Engineer: The target is the XisI protein from the Terrabacteria group, with this sequence: MDKLKQYQKVIRQVLTDYAKFLESSPDANYKVAMLFDDEHGQYAVRRIGTWEKKRFRYTDIHISLVDGKIWIEEDMTEDGIATALLEQGIPKSDIVLGFQPLYVREQMEFAVA

The starting design is an 83-residue minibinder: SIEDLALAPPGYEGEVKLEIKGNTATITATKDGKLKAKAILRIEGKRVKVEELTADDDDDFDAAHDAIRKVARNLKYAVQFRK

This is the structural model for those sequences.
Amino acid sequence: MDKLKQYQKVIRQVLTDYAKFLESSPDANYKVAMLFDDEHGQYAVRRIGTWEKKRFRYTDIHISLVDGKIWIEEDMTEDGIATALLEQGIPKSDIVLGFQPLYVREQMEFAVA
Amino acid sequence: SIEDLALAPPGYEGEVKLEIKGNTATITATKDGKLKAKAILRIEGKRVKVEELTADDDDDFDAAHDAIRKVARNLKYAVQFRK
Repeated sequence: MDKLKQYQKVIRQVLTDYAKFLESSPDANYKVAMLFDDEHGQYAVRRIGTWEKKRFRYTDIHISLVDGKIWIEEDMTEDGIATALLEQGIPKSDIVLGFQPLYVREQMEFAVA
Repeated sequence: SIEDLALAPPGYEGEVKLEIKGNTATITATKDGKLKAKAILRIEGKRVKVEELTADDDDDFDAAHDAIRKVARNLKYAVQFRK
């Protein structure tokens, strides 16, 4: 399996596992949407629901797979979704913390771009 | 440092500041020197618990909430992965 296909598979599995975790909440007032687009390298997990009589639409995770690197654009998970990616064997050099400005990324153990 | 992050969202006319003292992170939004929103976060390792969030107006609430998200996200990564 080539690197692109391997990374797509890992991303889908990691995000699916997180979506299932969200769906298992006993007090869930939301539905979970998984938005996976392998063709454009875009992957998201969103929560959609009602809180105190108001509708909300919240992105828990957004990943862009670009030029062999995994850009974490949004990450509201408790442990950081990068931990799950690392556990699946993706090296730190292929992960970019896209939610950070460049000067912060330069201080982190991940790739800057 | 994380305290140097630009925390105010685009279009917010106030200032948003972060102060970390021990395991407590305090976020304040001010306009013309007046406190408009305040959030108190407890840092527990890589986790951040919101203990307080108060705001005068909707835009002040949104600014504080956005700052909470930025701080929490960056703290969990800094604790685990900072050089």

Where do they meet?

Analyst: All structures and binding effects here are computed estimates, untested by experiment. The binder's second helix lies along the target's acidic stretch from Glu74 to Asp79 and a hydrophobic patch that includes Leu97, Phe99 and Phe110. The binder's tail runs beside target residues Gln107 to Glu109.

Engineer: Imagine a mutant with Pro9 to Ala and Gly11 to Lys. How would its affinity compare with the start?

Analyst: It is predicted to be higher, so this becomes the current lead. Neither loop position has a steady target contact beforehand, and afterwards only Ala9 grazes target Phe99 and Pro101. Nearby, binder Leu5 now meets target Val104 and Gln107, and binder Ala8 meets target Tyr103. A reshaped loop may let this segment settle closer, outweighing the lost salt bridges of binder Lys46 and Arg47 and hydrogen bond of Asn74.

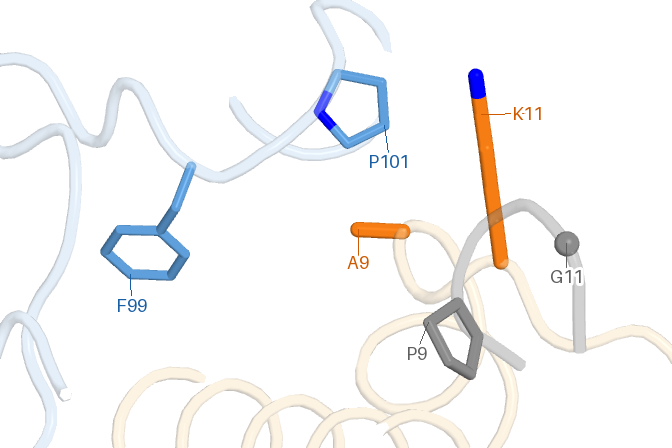
Pro9 to Ala and Gly11 to Lys near target Phe99 and Pro101, with the old binder overlaid on the new pose, old side chains gray, new ones orange and target residues blue. These views use one predicted model apiece and draw its polar contacts as dashes; the description keeps to bonds found in a majority of the models.

Engineer: Do Leu5 to Gln, Ala9 to Val and Lys76 to Asp leave binding better or worse?

Analyst: Neither; predicted binding is about equal, and the lead stays. Gln5 keeps target Val104 but loses Gln107, Val9 makes no lasting contact, and Asp76 only brushes target Glu78, much as the lysine does. These positions appear to have some latitude.

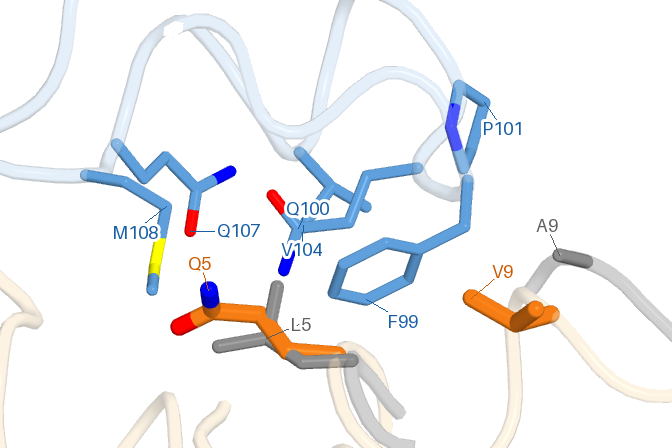
Leu5 to Gln and Ala9 to Val, with target Phe99, Pro101, Val104 and Gln107.

Engineer: What happens to affinity with Leu5 to Phe, Lys70 to Glu and Tyr77 to Asp?

Analyst: Predicted affinity falls sharply, and no reliable bound arrangement emerges. In the lead, binder Tyr77 rests against target Leu97, Phe99 and Phe110 while hydrogen bonding to Asp75 and the backbone of Ile81 and Ala82. A short, negative aspartate probably suits that pocket poorly, though the other mutations may contribute.

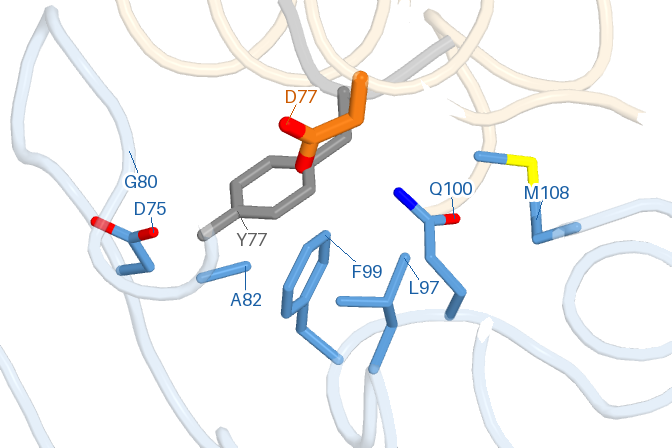
Tyr77 to Asp, with target Asp75, Ala82, Leu97 and Phe99.

Engineer: What's the effect of Arg69 to Gln, Phe81 to Tyr and Arg82 to Phe?

Analyst: Negative, by prediction. Gln69 hydrogen bonds to target Tyr58, Tyr81 trades packing on target Ala82 for a hydrogen bond to Thr83, and Phe82 leans on target Gln107. Meanwhile binder Leu5 and His65 lose packing on target Gln107 and Tyr58, respectively. The new bonds may not repay those losses.

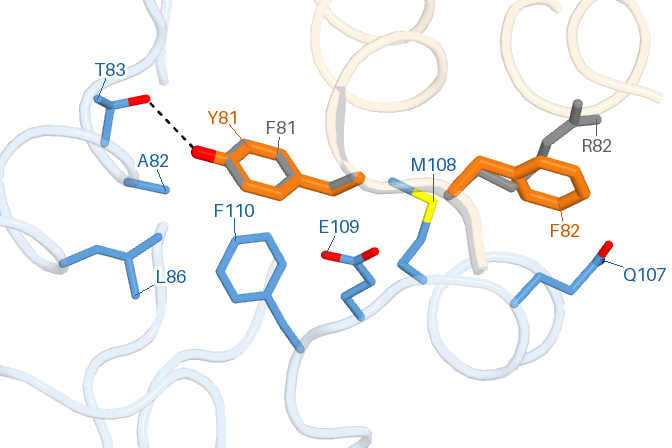
Phe81 to Tyr and Arg82 to Phe, with target Ala82, Thr83, Leu86 and Gln107.

Engineer: Can a mutant with Leu5 to Tyr, Arg73 to Lys and Arg82 to Asn out-bind the current lead?

Analyst: No, it is predicted to fall far short, with no trustworthy placement on the target. The lead's Arg73 forms a salt bridge with target Glu74 and lies against Asp75 and Phe99. Lysine keeps the charge but lacks arginine's reach and flat end group, which is one possible cause.

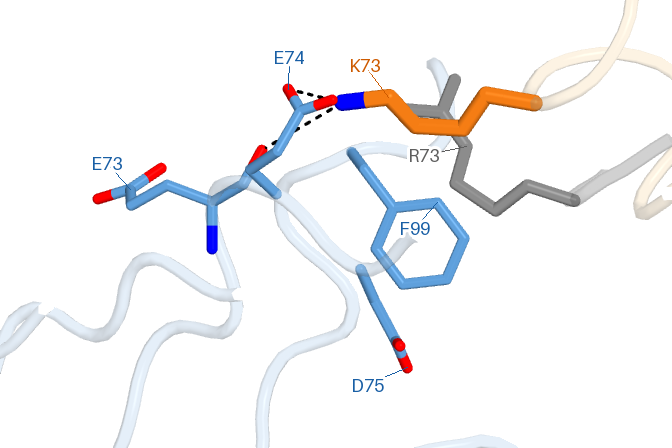
Arg73 to Lys, with target Glu74, Asp75 and Phe99.

Engineer: Leu53 to Ile, His65 to Met and Gln80 to Lys: keep or toss?

Analyst: Keep; modelled binding improves, and this becomes the current lead. Lys80 retains glutamine's hydrogen bond to target Thr83 and adds one to the backbone of Asp79, bringing positive charge near the acidic loop. That plausibly helps, but it isn't tested alone. Met65 gives up histidine's contact with target Tyr58, and binder position 53 has no steady target contact either way.

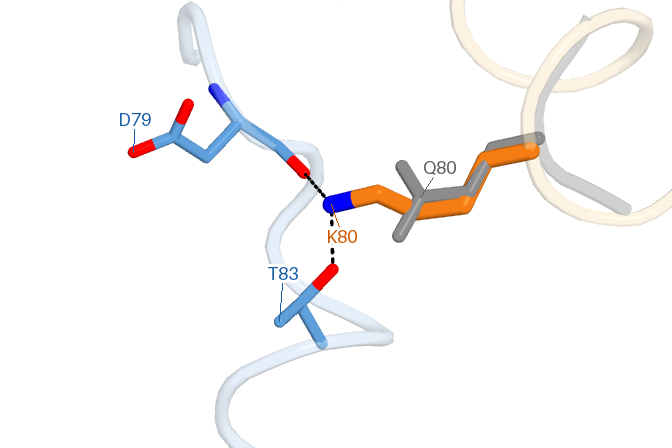
Gln80 to Lys, with target Asp79 and Thr83.

Engineer: Suppose the new lead changes only by Asn74 to Asp and Arg82 to Asn. How does affinity compare?

Analyst: It is expected to be comparable, so neither mutation is carried forward. Asp74 rests on target Phe99, which the asparagine only skims, and binder position 82 stays at the fringe of target Gln107 to Glu109. Neither original side chain seems essential.

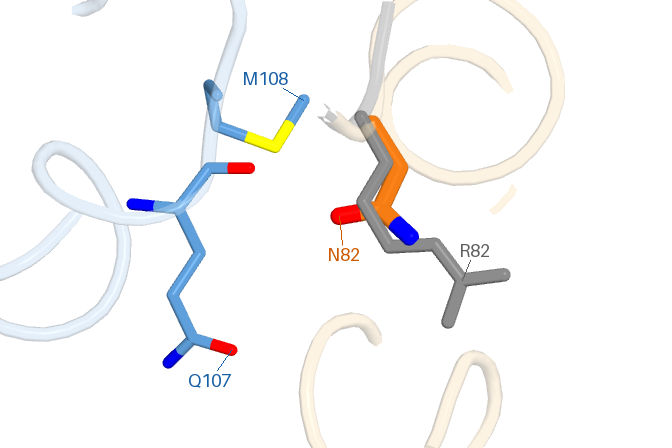
Arg82 to Asn, with target Gln107 and Met108.

Engineer: Is binding better or worse with Arg69 to Glu and Arg73 to Val?

Analyst: Far worse, as modelled. Both new residues touch target Met76, and Val73 still reaches target Phe99, but the salt bridge to Glu74 and the packing on Asp75 disappear. Making this helix more negative probably works against it on such an acidic surface.

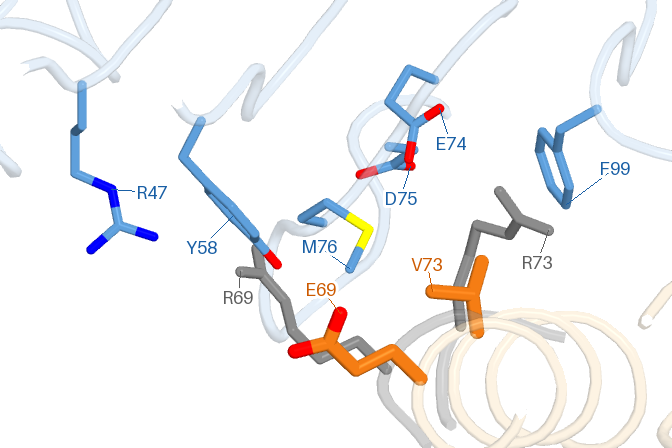
Arg69 to Glu and Arg73 to Val, with target Glu74, Asp75, Met76 and Phe99.

Engineer: How does affinity respond to Arg73 to Ile, Lys76 to Leu and Arg82 to Asn?

Analyst: Computed affinity drops steeply. Ile73 keeps target Asp75 but loses Glu74 and Phe99, while binder position 76 shifts from target Glu78 to Asp79. Because positions 76 and 82 change elsewhere with little effect, losing Arg73 is the likeliest cause.

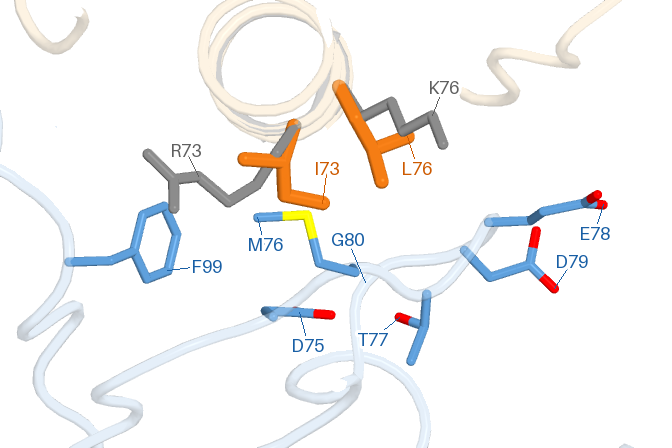
Arg73 to Ile and Lys76 to Leu, with target Asp75, Glu78, Asp79 and Phe99.

Engineer: Briefly, what's the effect of Arg73 to Glu, Lys80 to Ile and Arg82 to Ile?

Analyst: Strongly negative in the prediction, which finds no convincing complex. Binder Glu73 would face target Glu74 with a like charge, and Ile80 cannot make lysine's side-chain hydrogen bonds. Either could hurt.

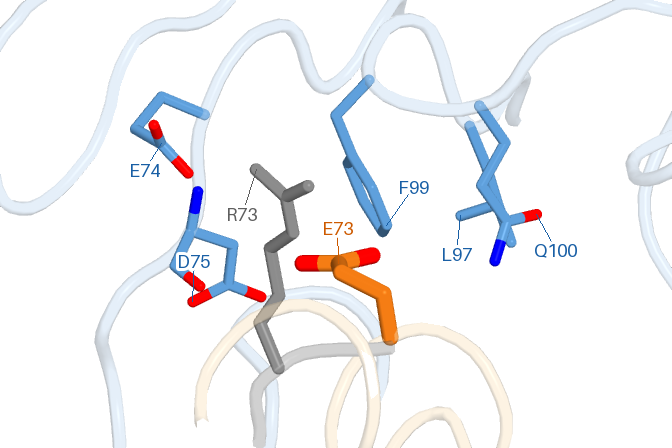
Arg73 to Glu, overlaid on the lead's pose, with target Glu74, Asp75 and Phe99.

Engineer: Could Asn74 to Met with Tyr77 to Leu beat the current lead?

Analyst: No, predicted binding is much weaker, and the binder's position is uncertain. Binder Asn74 is peripheral in the lead, so suspicion rests on Leu77, which is hydrophobic but offers neither tyrosine's ring nor its hydroxyl.

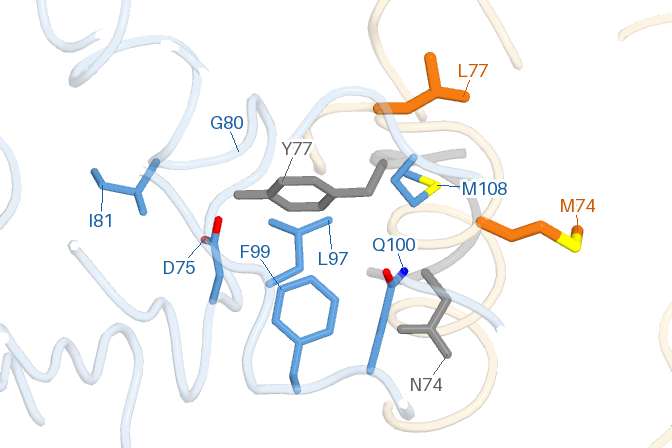
Asn74 to Met and Tyr77 to Leu, overlaid on the lead's pose, with target Asp75, Leu97, Phe99 and Gln100.

Engineer: Asn74 to His, Phe81 to Tyr and Arg82 to Tyr: keep or toss?

Analyst: Toss; modelled binding worsens greatly. His74 makes fuller contact with target Phe99 and Gln100, as does Tyr82 with target Gln107. Tyr81 again bonds to target Thr83 and leaves Ala82, and here also touches Lys92. These contacts don't explain so large a loss.

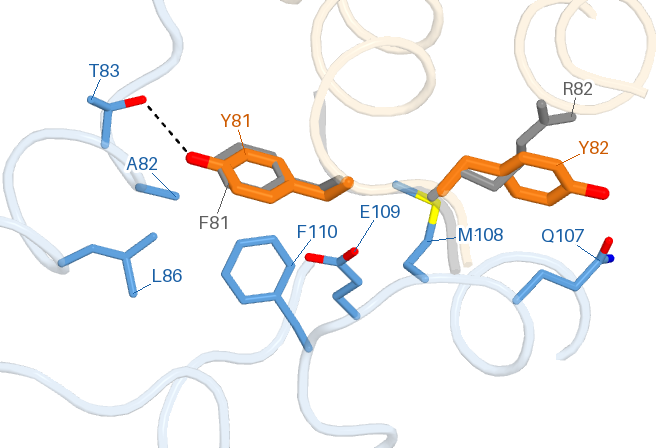
Phe81 to Tyr and Arg82 to Tyr, with target Ala82, Thr83, Leu86 and Gln107.

Engineer: Picture the lead with Lys76 to Arg and Phe81 to Leu. Where would its affinity stand?

Analyst: Much lower, by prediction. Arg76 adds a hydrogen bond to the backbone of target Thr77, but Leu81 no longer reaches target Ala82 or Leu86. Binder Tyr77 also loses target Phe110, and binder Lys80 its bond to target Thr83. The ring at position 81 may therefore support its neighbours as well.

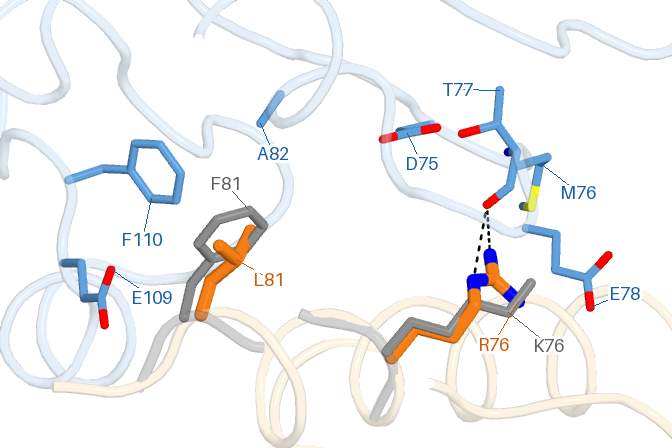
Lys76 to Arg and Phe81 to Leu, with target Thr77, Glu78, Ala82 and Phe110.

Engineer: With Asp58 to Gln, Tyr77 to Met and Arg82 to Tyr, does the mutant hold the target more or less tightly than the current lead?

Analyst: Much less tightly is the prediction, without a dependable bound structure. The lead's Asp58 and Arg82 make little or no target contact, which points toward position 77. Flexible methionine presumably cannot reproduce tyrosine's combination of packing and hydrogen bonding.

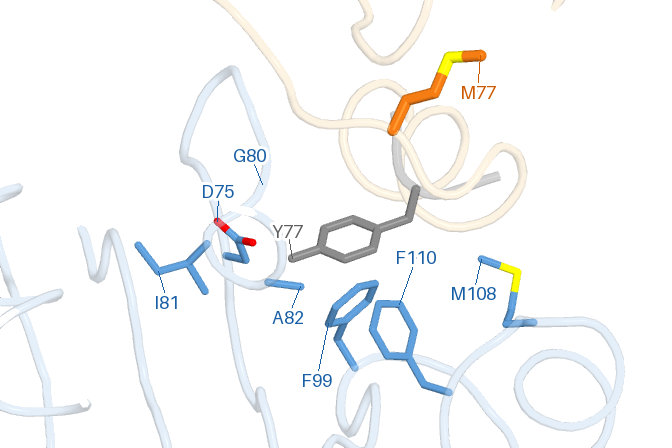
Tyr77 to Met, overlaid on the lead's pose, with target Asp75, Ile81, Ala82 and Phe110.

Engineer: What becomes of affinity with Arg73 to Lys, Tyr77 to Phe and Phe81 to His?

Analyst: It is expected to fall heavily, and the complex is poorly defined. The mutations look mild, but Phe77 lacks the hydroxyl, Lys73 is shorter and His81 is more polar. With all of them changing together, the hydroxyl's own worth stays unknown.

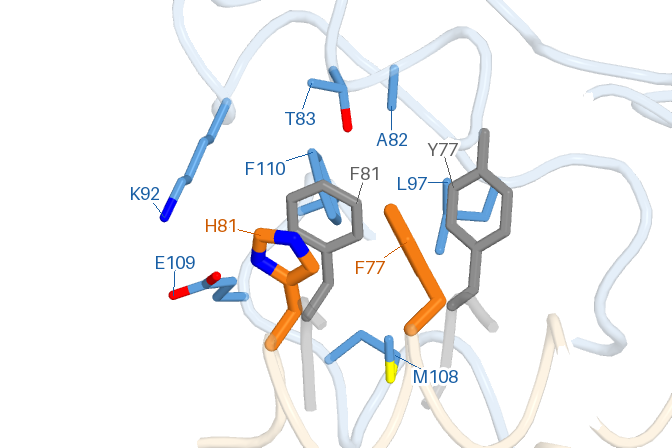
Tyr77 to Phe and Phe81 to His, with target Ala82, Thr83, Leu97 and Phe110.

Engineer: What's the effect of Tyr77 to Lys and Phe81 to Met, in short?

Analyst: Very negative for computed binding, with no clear docking position. Both aromatic rings that meet target Phe110 are gone. Lysine might seem a partner for target Asp75, but its charge would probably be costly among the pocket's hydrophobic residues.

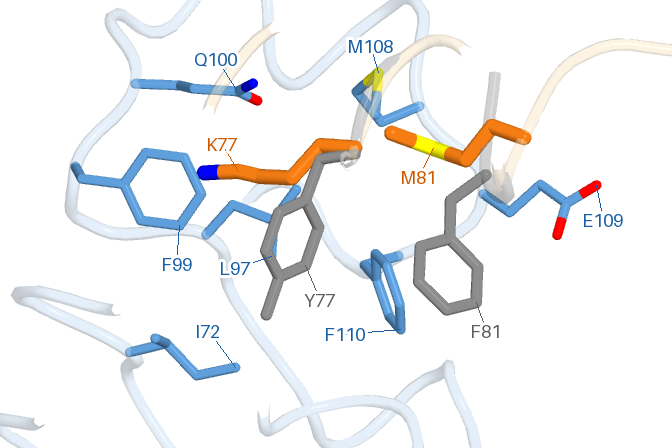
Tyr77 to Lys and Phe81 to Met, overlaid on the lead's pose, with target Leu97, Phe99 and Phe110.

Engineer: Can Arg69 to Leu with Tyr77 to Trp out-bind the current lead?

Analyst: No, it is predicted to trail badly and cannot be placed with confidence. Tryptophan is aromatic, but its bulk and differently placed hydrogen bond donor may not fit tyrosine's pocket. Leu69 also removes a positive charge near target Met76.

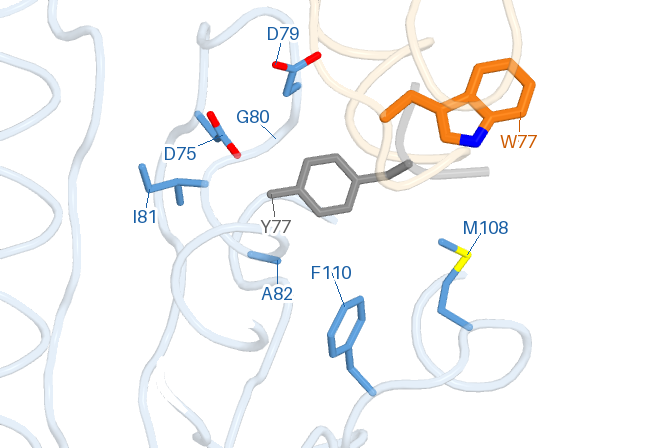
Tyr77 to Trp, overlaid on the lead's pose, with target Asp75, Gly80, Ile81 and Ala82.

Engineer: Asp58 to Tyr, Arg69 to Val and Lys80 to Asn: keep or toss?

Analyst: Toss; predicted binding is far weaker. Asn80 loses the hydrogen bonds to target Asp79 and Thr83 and merely grazes Glu109. Val69 still meets target Met76, while binder position 58 remains without steady contact. The lost bonds and positive charges are plausible causes.

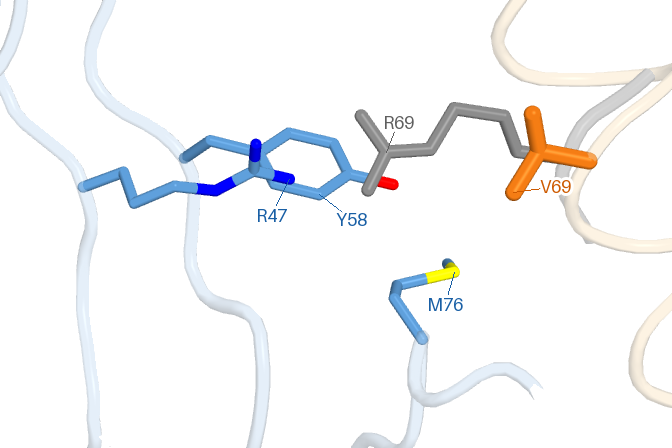
Arg69 to Val, with target Arg47, Tyr58 and Met76.

Engineer: Which design comes out best overall?

Analyst: The one carrying Pro9 to Ala, Gly11 to Lys, Leu53 to Ile, His65 to Met and Gln80 to Lys. It is predicted to bind far better than the start, with a confidently modelled interface. Its sequence is: SIEDLALAAPKYEGEVKLEIKGNTATITATKDGKLKAKAILRIEGKRVKVEEITADDDDDFDAAMDAIRKVARNLKYAVKFRK

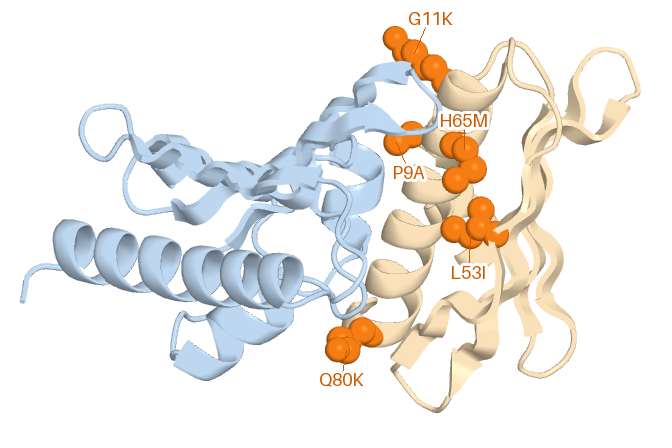
The final complex, with the target pale blue, the binder pale orange and side chains that differ from the start as orange spheres.

Engineer: So what does this target want from a binder?

Analyst: The predictions favor a helix presenting Arg73, Tyr77 and Phe81 along one face. Arg73 pairs with target Glu74 and covers Phe99. Tyr77 fills the pocket lined by target Leu97, Phe99 and Phe110 while bonding to Asp75 and the nearby backbone. Phe81 lays a nonpolar ring against target Ala82, Leu86 and Phe110. Every mutant replacing one of these three binder residues is predicted to fare worse, even with similar chemistry, although none changes just one residue.

Around that core, the predictions favor lysine at binder position 80, within bonding reach of target Asp79 and Thr83, and arginine at 69 beside target Met76. Binder Arg47 pairs with target Asp79, binder Leu5 covers target Val104 and Gln107, and binder Lys83 bonds to the backbone of target Glu106 and Gln107. Binder positions 5, 9, 74, 76 and 82 appear to accept some substitutions.

The predictions weigh against stripping positive charge from binder positions 69, 73 and 80, resizing the aromatic anchors or making position 81 more polar. Extra contacts at the rim do not appear to compensate for a disturbed core.